Antibody Fv design against a Rathayibacter DUF2218 domain-containing protein

The target was a DUF2218 domain-containing protein from an unclassified Rathayibacter, possibly a single domain of it: MIALRADVGGLDSRALPELLRRLRRHRHVQVGGRQWIAVLPEVGSVLLTDGAELVLDVLVERRALLPIVIDALEAELRRDGFRERLALRWSTPDAVPVPFR

The starting Fv, numbered sequentially along each chain, was: VH: DVQLQESGPSLVKPSQTLSLTCSVTGDSVTNNNASWIRKFPGNRLEYMGYVINIENINYNPSLKSRISITRDTSKNQYYLDLNSVTTEDTATYYCANLVPYYWGQGTLVTVSA VL: DIVLTQSPATLSVTPGNSVSLSCRASQSVGSFLHWYQQKSHESPRLLIKAASTRMSGIPSRFSGSGSGTDFTLSINSVETEDFGMYFCQQGKNDNDTFGGGTKLEIK

Predicted complex (target, then binder):
Amino acid sequence: MIALRADVGGLDSRALPELLRRLRRHRHVQVGGRQWIAVLPEVGSVLLTDGAELVLDVLVERRALLPIVIDALEAELRRDGFRERLALRWSTPDAVPVPFR
Amino acid sequence: DVQLQESGPSLVKPSQTLSLTCSVTGDSVTNNNASWIRKFPGNRLEYMGYVINIENINYNPSLKSRISITRDTSKNQYYLDLNSVTTEDTATYYCANLVPYYWGQGTLVTVSA
Amino acid sequence: DIVLTQSPATLSVTPGNSVSLSCRASQSVGSFLHWYQQKSHESPRLLIKAASTRMSGIPSRFSGSGSGTDFTLSINSVETEDFGMYFCQQGKNDNDTFGGGTKLEIK
Repeated sequence: MIALRADVGGLDSRALPELLRRLRRHRHVQVGGRQWIAVLPEVGSVLLTDGAELVLDVLVERRALLPIVIDALEAELRRDGFRERLALRWSTPDAVPVPFR
Repeated sequence: DVQLQESGPSLVKPSQTLSLTCSVTGDSVTNNNASWIRKFPGNRLEYMGYVINIENINYNPSLKSRISITRDTSKNQYYLDLNSVTTEDTATYYCANLVPYYWGQGTLVTVSA
Repeated sequence: DIVLTQSPATLSVTPGNSVSLSCRASQSVGSFLHWYQQKSHESPRLLIKAASTRMSGIPSRFSGSGSGTDFTLSINSVETEDFGMYFCQQGKNDNDTFGGGTKLEIK
């Protein structure tokens, strides 16, 4: 299992609530004050953390799937007019976020 | 932005161990993986191996008996050791991270007596 | 090993014209095929990941297509900064392999 993280930048104070509302239209559960687990198409369970930036955490089964999961997440995040406003930074953290443990 | 920089000797004698360091710097986003790739004279690229975490380490089978890739995450550094080098190991060595890969500048290593 | 065969080896083009670069895999790699550009004295730069996804900051004149064994990188209206080497890379299994490259040069 590989922890994959996306840090979502480029959102102003009005766009972030709108993106979060859209992502939560999928099946989801709140797991903290500013944290949700949502089930996104072609990705599976994603931990959404709303802080200084929106952070998405996902577990990927094997290395070869990283580009596929990245593509699926980018497609979902850039849907409905967010395409040109998002700045995505990807990483593979060593620590798995607590809600996924 | 993530920046990668290779460092180490530019000249190594045959039968010695080639040791290189990849230093990762950039913005606040931590990246905890590295791959090593080399480019031979004539523009042929060869994947050497990767480390993602302690459980996700892989080496090219052609190098498996001679290669070690390690890391020190407290320093954001990744290491390549290639044992028993020959002149056929002369190449430009790159470190890269994540898929898709961000590549370092590369360092030319010449293996010569 | 999965062998990637790139063709042509060299492609001469006048700026403003469009080109297509081919990468063929010896067995199916699904969509696990990536394209890199390497200009003279520079490091490789990822252009297209997963066959068709253009990386952020890459001009829209670059596009990728294909799946399985046959893949194409297209460059519409080639610009002078596009000349250099282009490599495909498969990442289907843990033993990544690269194609031999296509040199894009001015006609």

Nothing was tested at the bench, and all structures and effects on binding described here were computed.

1. Heavy Y101N gave a far poorer predicted binder than the starting design, which remained the baseline. Heavy Y101, in CDR-H3, had no steady contact with the target, yet with asparagine there the Fv could not be placed reliably. The contacts did not explain this. Possibly the ring supported the loop in a way that a small polar amide could not.

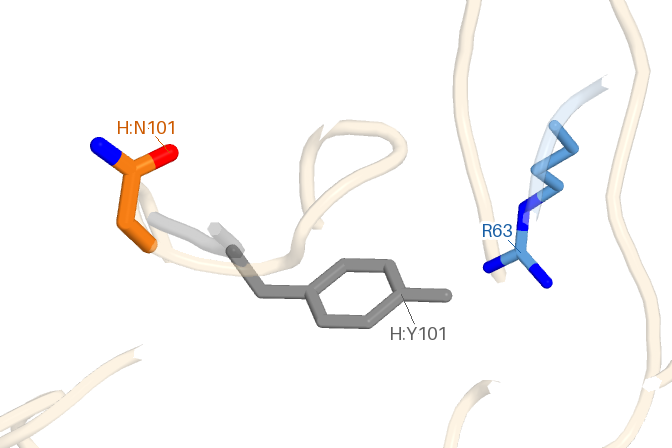
Heavy Y101N is laid onto the earlier pose near target R63, with the old side chain gray, the new one orange and target residues blue. Throughout, dashed lines are the polar contacts of just the one model drawn; the text follows the consensus of the predictions, so the two can differ.

2. With heavy V29F + Y101V, predicted binding was essentially unchanged, and the baseline stayed. In CDR-H1, heavy F29 reached target D7 and R89, where valine had made no lasting contact. Heavy V101, like the tyrosine, stayed clear of the target. Heavy V99 moved from target P67 to I70, heavy L98 met target R63, and heavy N53 hydrogen-bonded to the target T92 backbone. These new contacts brought no net gain, but the result suggested that heavy position 101 could accept a nonaromatic hydrophobic residue.

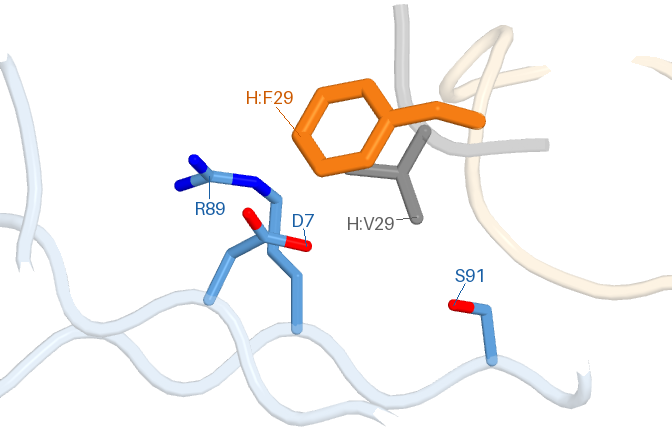
Heavy V29F is shown with target D7, R89 and S91.

3. Heavy Y50R made a much poorer predicted binder and was dropped. The CDR-H2 tyrosine had lain against target R63, and the variant had no dependable pose. The likely cause was repulsion, since the replacement set a positive charge beside the target's arginine.

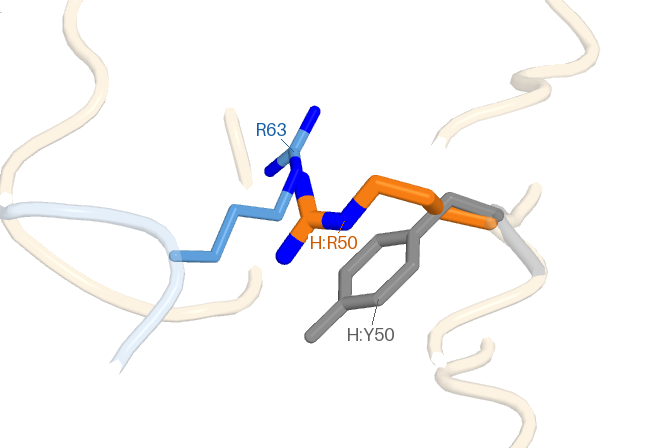
Heavy Y50R is laid onto the earlier pose beside target R63.

4. Light A50E + K92R also left a far poorer predicted binder than the baseline. Light A50, in CDR-L2, had only grazed target I68, while light K92, in CDR-L3, had brushed target R62 and A64. No convincing complex emerged. A glutamate may have been unwelcome near the hydrophobic I68 and acidic D71 of the target helix, but the two replacements could not be judged separately.

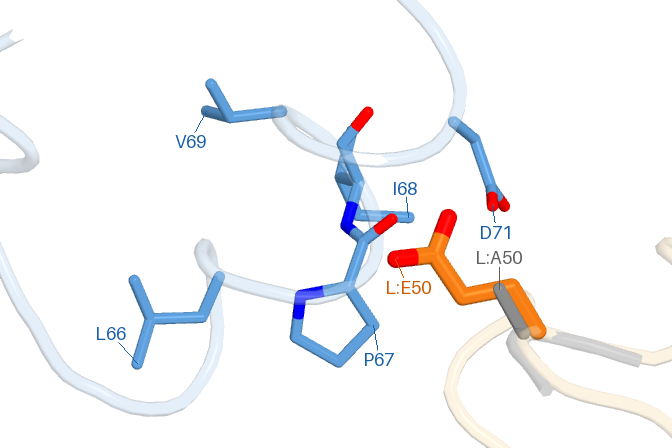
Light A50E is laid onto the earlier pose near target L66, P67, I68, V69 and D71.

5. A much poorer predicted binder came from light D96F, which was not kept. This CDR-L3 aspartate had formed a salt bridge with target R63, and with phenylalanine the binding mode became uncertain. An aromatic ring can stack on arginine, but here it apparently could not stand in for the countercharge, or was too bulky for the site.

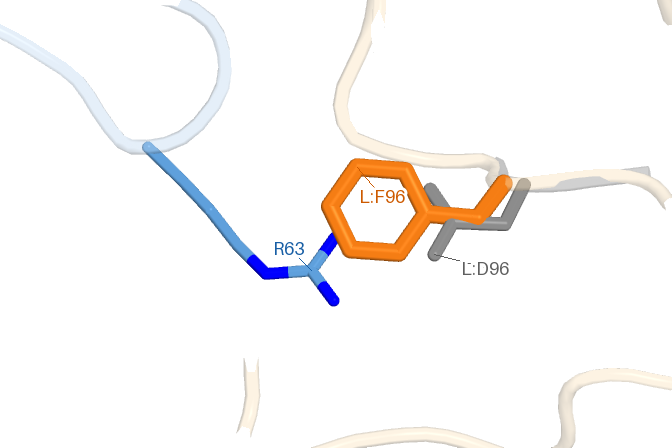
Light D96F is laid onto the earlier pose beside target R63.

6. Heavy Y101Q + light F32Y was a far poorer predicted binder, leaving the baseline as it was. Light F32, in CDR-L1, had rested on target A64, L65 and I68, a nonpolar helix surface with little to offer an added hydroxyl. Heavy Y101 had no stable target contact to lose, although glutamine echoed the amide of step 1. With no trustworthy pose for the variant, either replacement, or both, could have been responsible.

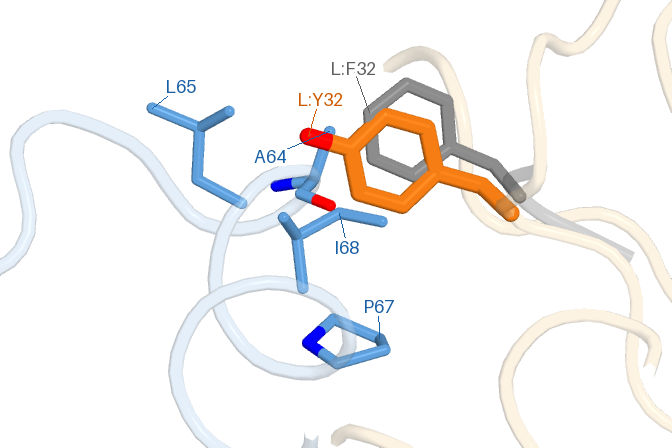
Light F32Y is laid onto the earlier pose with target A64, L65, P67 and I68.

7. Heavy N33E produced a better predicted binder and became the baseline. The CDR-H1 asparagine had hydrogen-bonded to target T92, which the glutamate merely skimmed. The gains lay elsewhere: heavy S35 hydrogen-bonded to target R63, and heavy N56 lay against target I2 and bonded to the M1 backbone. Extra negative charge near target R63 may have helped seat the Fv, although this structure showed no salt bridge from the glutamate.

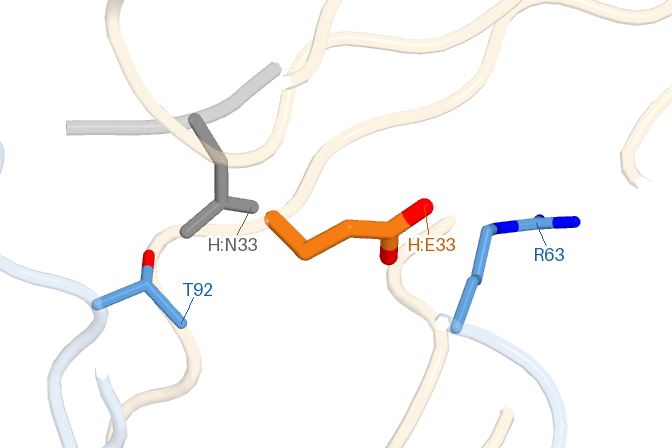
Heavy N33E is shown with target R63 and T92.

8. Heavy I52T + V99I yielded a far poorer predicted binder and was discarded. Heavy I52, in CDR-H2, had fitted against target I2, R63 and T92, with its backbone hydrogen-bonded to T92. Heavy V99, in CDR-H3, had sat on target L66, P67 and I70. The variant found no reliable placement. Threonine may have been too polar for the first site, or isoleucine too large for the second.

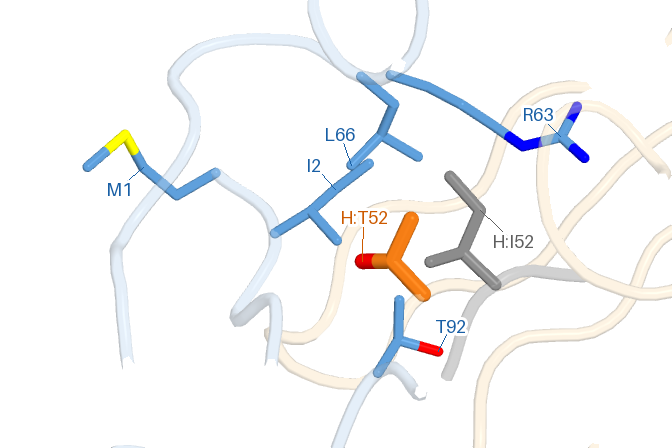
Heavy I52T is shown with target M1, I2, R63, L66 and T92.

9. With heavy N32F, the Fv was a better predicted binder, and this replacement was carried forward alongside N33E. The CDR-H1 asparagine had touched only target S91. Phenylalanine reached target I70, W90 and T92, bridging the helix and the strand with a ring well suited to that largely nonpolar surface. Heavy T30 also met target R89, and heavy N31 formed a backbone-to-backbone hydrogen bond with target T92, while light F32 lost target L65. The ring plausibly anchored the loop close enough for main-chain pairing.

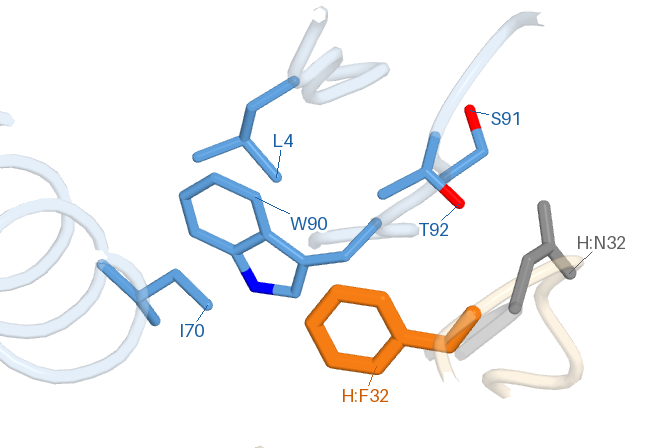
Heavy N32F is shown with target L4, I70, W90, S91 and T92.

10. Heavy I52V + L98F was neither a better nor a poorer predicted binder, so the baseline held. Heavy V52 kept the isoleucine's contacts with target I2, R63 and T92, including the backbone hydrogen bond. In CDR-H3, heavy F98 only grazed target R63, as leucine had. Heavy position 52 thus seemed to tolerate a smaller branched hydrophobic residue. Since valine and threonine are similar in shape, any harm from threonine in step 8 more likely reflected polarity than size.

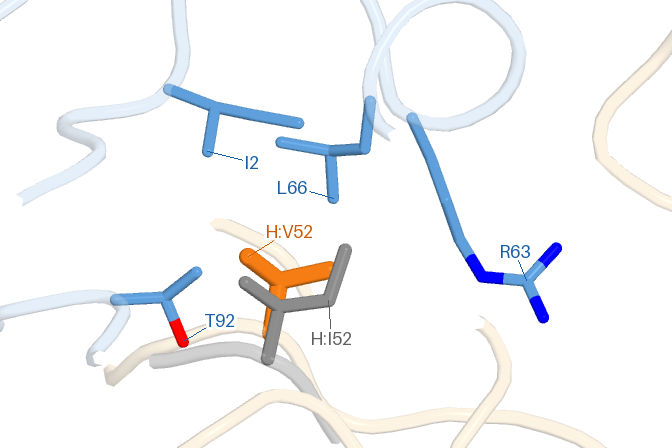
Heavy I52V is shown with target I2, R63, L66 and T92.

11. Heavy E33D proved a far poorer predicted binder and was set aside. In the current baseline, heavy E33 formed a salt bridge with target R63. Aspartate kept that bridge, but the main-chain hydrogen bond between heavy N31 and target T92 disappeared. Being one methylene shorter, it may have reached the arginine only by pulling CDR-H1 out of position. The right charge was evidently not sufficient.

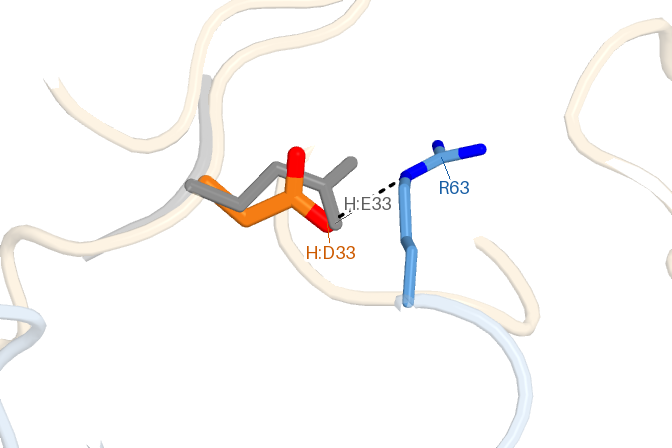
Heavy E33D is shown with target R63.

12. Heavy S35G + N53E gave a much poorer predicted binder, and neither was retained. Heavy S35, in CDR-H1, had hydrogen-bonded to target R63. Heavy N53, in CDR-H2, had lain against target P93 and D94 and bonded to the P93 backbone. The variant's pose was unresolved. Glycine removed the hydroxyl, while glutamate replaced a hydrogen-bond donor with a negative charge beside target D94, so each offered a plausible explanation.

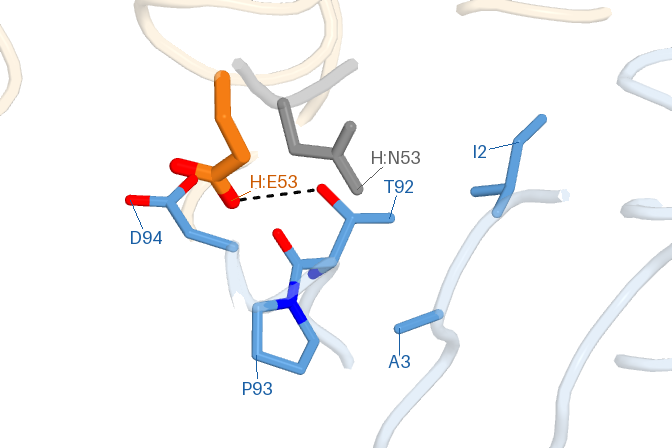
Heavy N53E is shown with target I2, A3, T92, P93 and D94.

13. Heavy Y101H was a poorer predicted binder than the baseline and was not adopted. By now the tyrosine rested on target P67. Histidine lost that contact, and the heavy framework residue R71 lost a hydrogen bond to target T92. The smaller, more polar ring probably covered proline less well. Every variant with asparagine, glutamine or histidine here had fared worse, whereas the one with valine had held level, pointing to a preference for hydrophobic character.

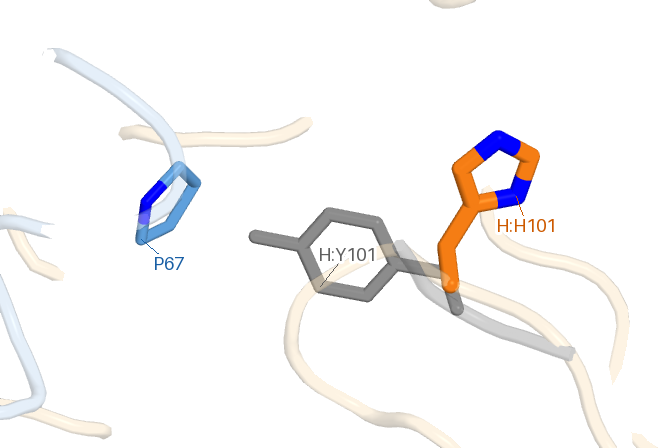
Heavy Y101H is shown with target P67.

14. Heavy Y50D + P100F made a better predicted binder, and both entered the baseline. Heavy D50 kept the tyrosine's contact with target R63 and added a salt bridge. In CDR-H3, heavy F100 just brushed target R63, where proline had made no steady contact. Heavy F32 extended to target L4 and L66, and light F32 regained target L65. Heavy N56 lost target M1 and I2, and heavy R71 lost a hydrogen bond to target T92. Either the added charge or a reshaped CDR-H3 could have accounted for the gain.

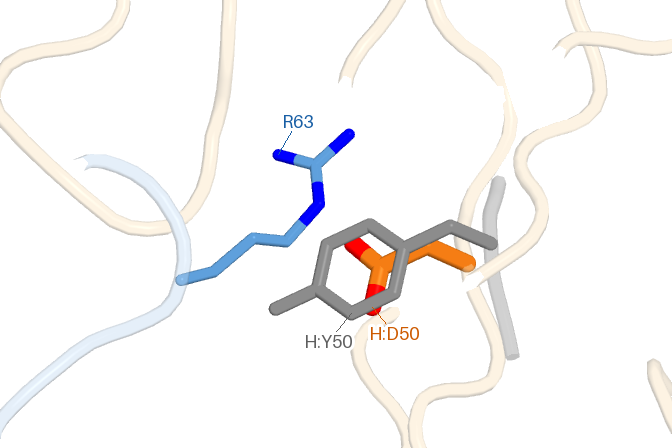
Heavy Y50D is shown with target R63.

15. Heavy D50Y + N58Q came out as a comparable predicted binder, and the baseline stood. Tyrosine still lay against target R63, without the salt bridge, and heavy Q58 in CDR-H2 lost the asparagine's faint touch on that arginine. Heavy N56 and R71 recovered hydrogen bonds to target M1 and T92, respectively, while the heavy E33 backbone lost one to T92. Target L66 passed from heavy F32 to V99. The salt bridge at heavy position 50 therefore looked dispensable, hinting that P100F had contributed in step 14.

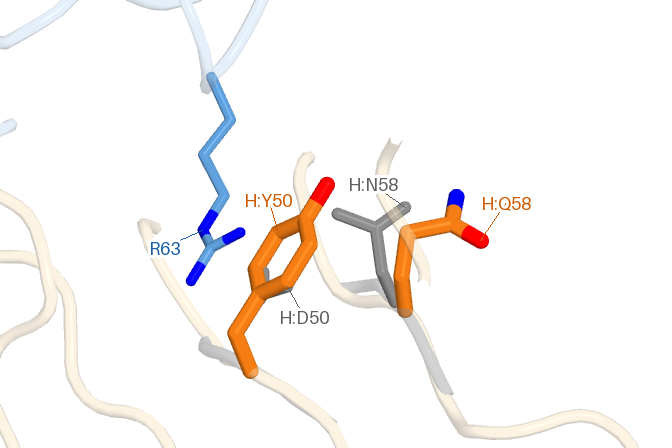
Heavy D50Y + N58Q is shown with target R63.

16. A poorer predicted binder resulted from heavy F32I, so phenylalanine stayed. Isoleucine kept target W90, S91 and T92, and its backbone bonded to T92, but it no longer reached target L4, L66 or I70. The main-chain hydrogen bonds from heavy S28 and T30 to target W90, and from heavy N31 to target T92, were lost, despite recovered bonds from heavy N56 and R71. Hydrophobicity alone seemed insufficient without the ring's reach.

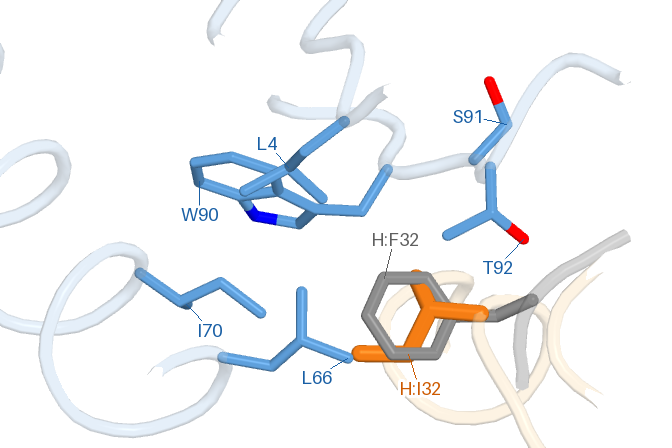
Heavy F32I is shown with target L4, L66, I70, W90, S91 and T92.

17. Heavy N31V + D50Y gave a poorer predicted binder and did not displace the baseline. Heavy N31, in CDR-H1, had hydrogen-bonded through its backbone to target T92, whereas valine only skimmed target S91 and T92. Heavy Y50 again gave up the salt bridge to target R63. Heavy S28 and T30 lost their main-chain pairing with target W90, although some other hydrogen bonds formed. Because D50Y had been tolerated in step 15, valine was the likelier cause, perhaps because its branching disfavored the loop's conformation.

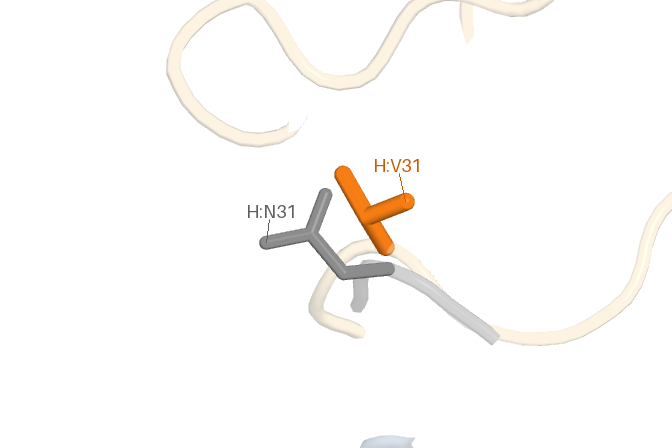
Heavy N31V is shown with no target residue near enough to be drawn.

The best design came from step 14 and carried heavy N32F + N33E + Y50D + P100F, with the light chain unchanged. It was a far better predicted binder than the start, with a confidently modelled interface: VH: DVQLQESGPSLVKPSQTLSLTCSVTGDSVTNFEASWIRKFPGNRLEYMGDVINIENINYNPSLKSRISITRDTSKNQYYLDLNSVTTEDTATYYCANLVFYYWGQGTLVTVSA VL: DIVLTQSPATLSVTPGNSVSLSCRASQSVGSFLHWYQQKSHESPRLLIKAASTRMSGIPSRFSGSGSGTDFTLSINSVETEDFGMYFCQQGKNDNDTFGGGTKLEIK

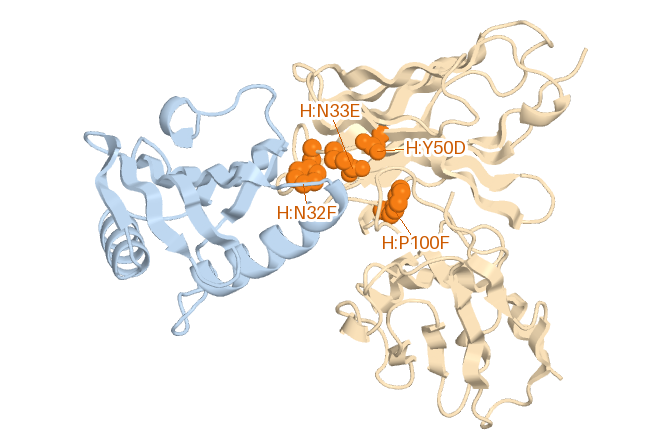
The whole final complex is shown with the target pale blue, the binder pale orange and the side chains that differ from the start as orange spheres.

Overall, the predictions favored an acidic, hydrogen-bonding pocket around target R63, built from heavy E33, heavy S35 and light D96. Length mattered at heavy position 33, where glutamate did much better than aspartate. Heavy position 50 accepted aspartate or tyrosine, but not arginine.

They also favored a large aromatic at heavy position 32, spanning target L4, L66, I70 and W90, with heavy S28, T30 and N31 pairing along the backbone at target W90 and T92. Hydrophobic residues suited the surrounding surface: isoleucine or valine at heavy position 52 against target I2, heavy V99 and Y101 on target P67, and light F32 on target A64, L65 and I68. Heavy F100 belonged to the best design, though its own contribution was never isolated. Salt bridges from heavy R71 to target D94 and from light K49 to target D71 persisted, but were not tested.

The predictions argued against adding positive charge or removing light D96 near target R63, shortening heavy E33 or F32, and putting small polar residues at heavy position 101. Less certainly, since these came in pairs, they disfavored acids near target D71 or D94, added hydroxyls on the hydrophobic contacts, and valine at heavy position 31.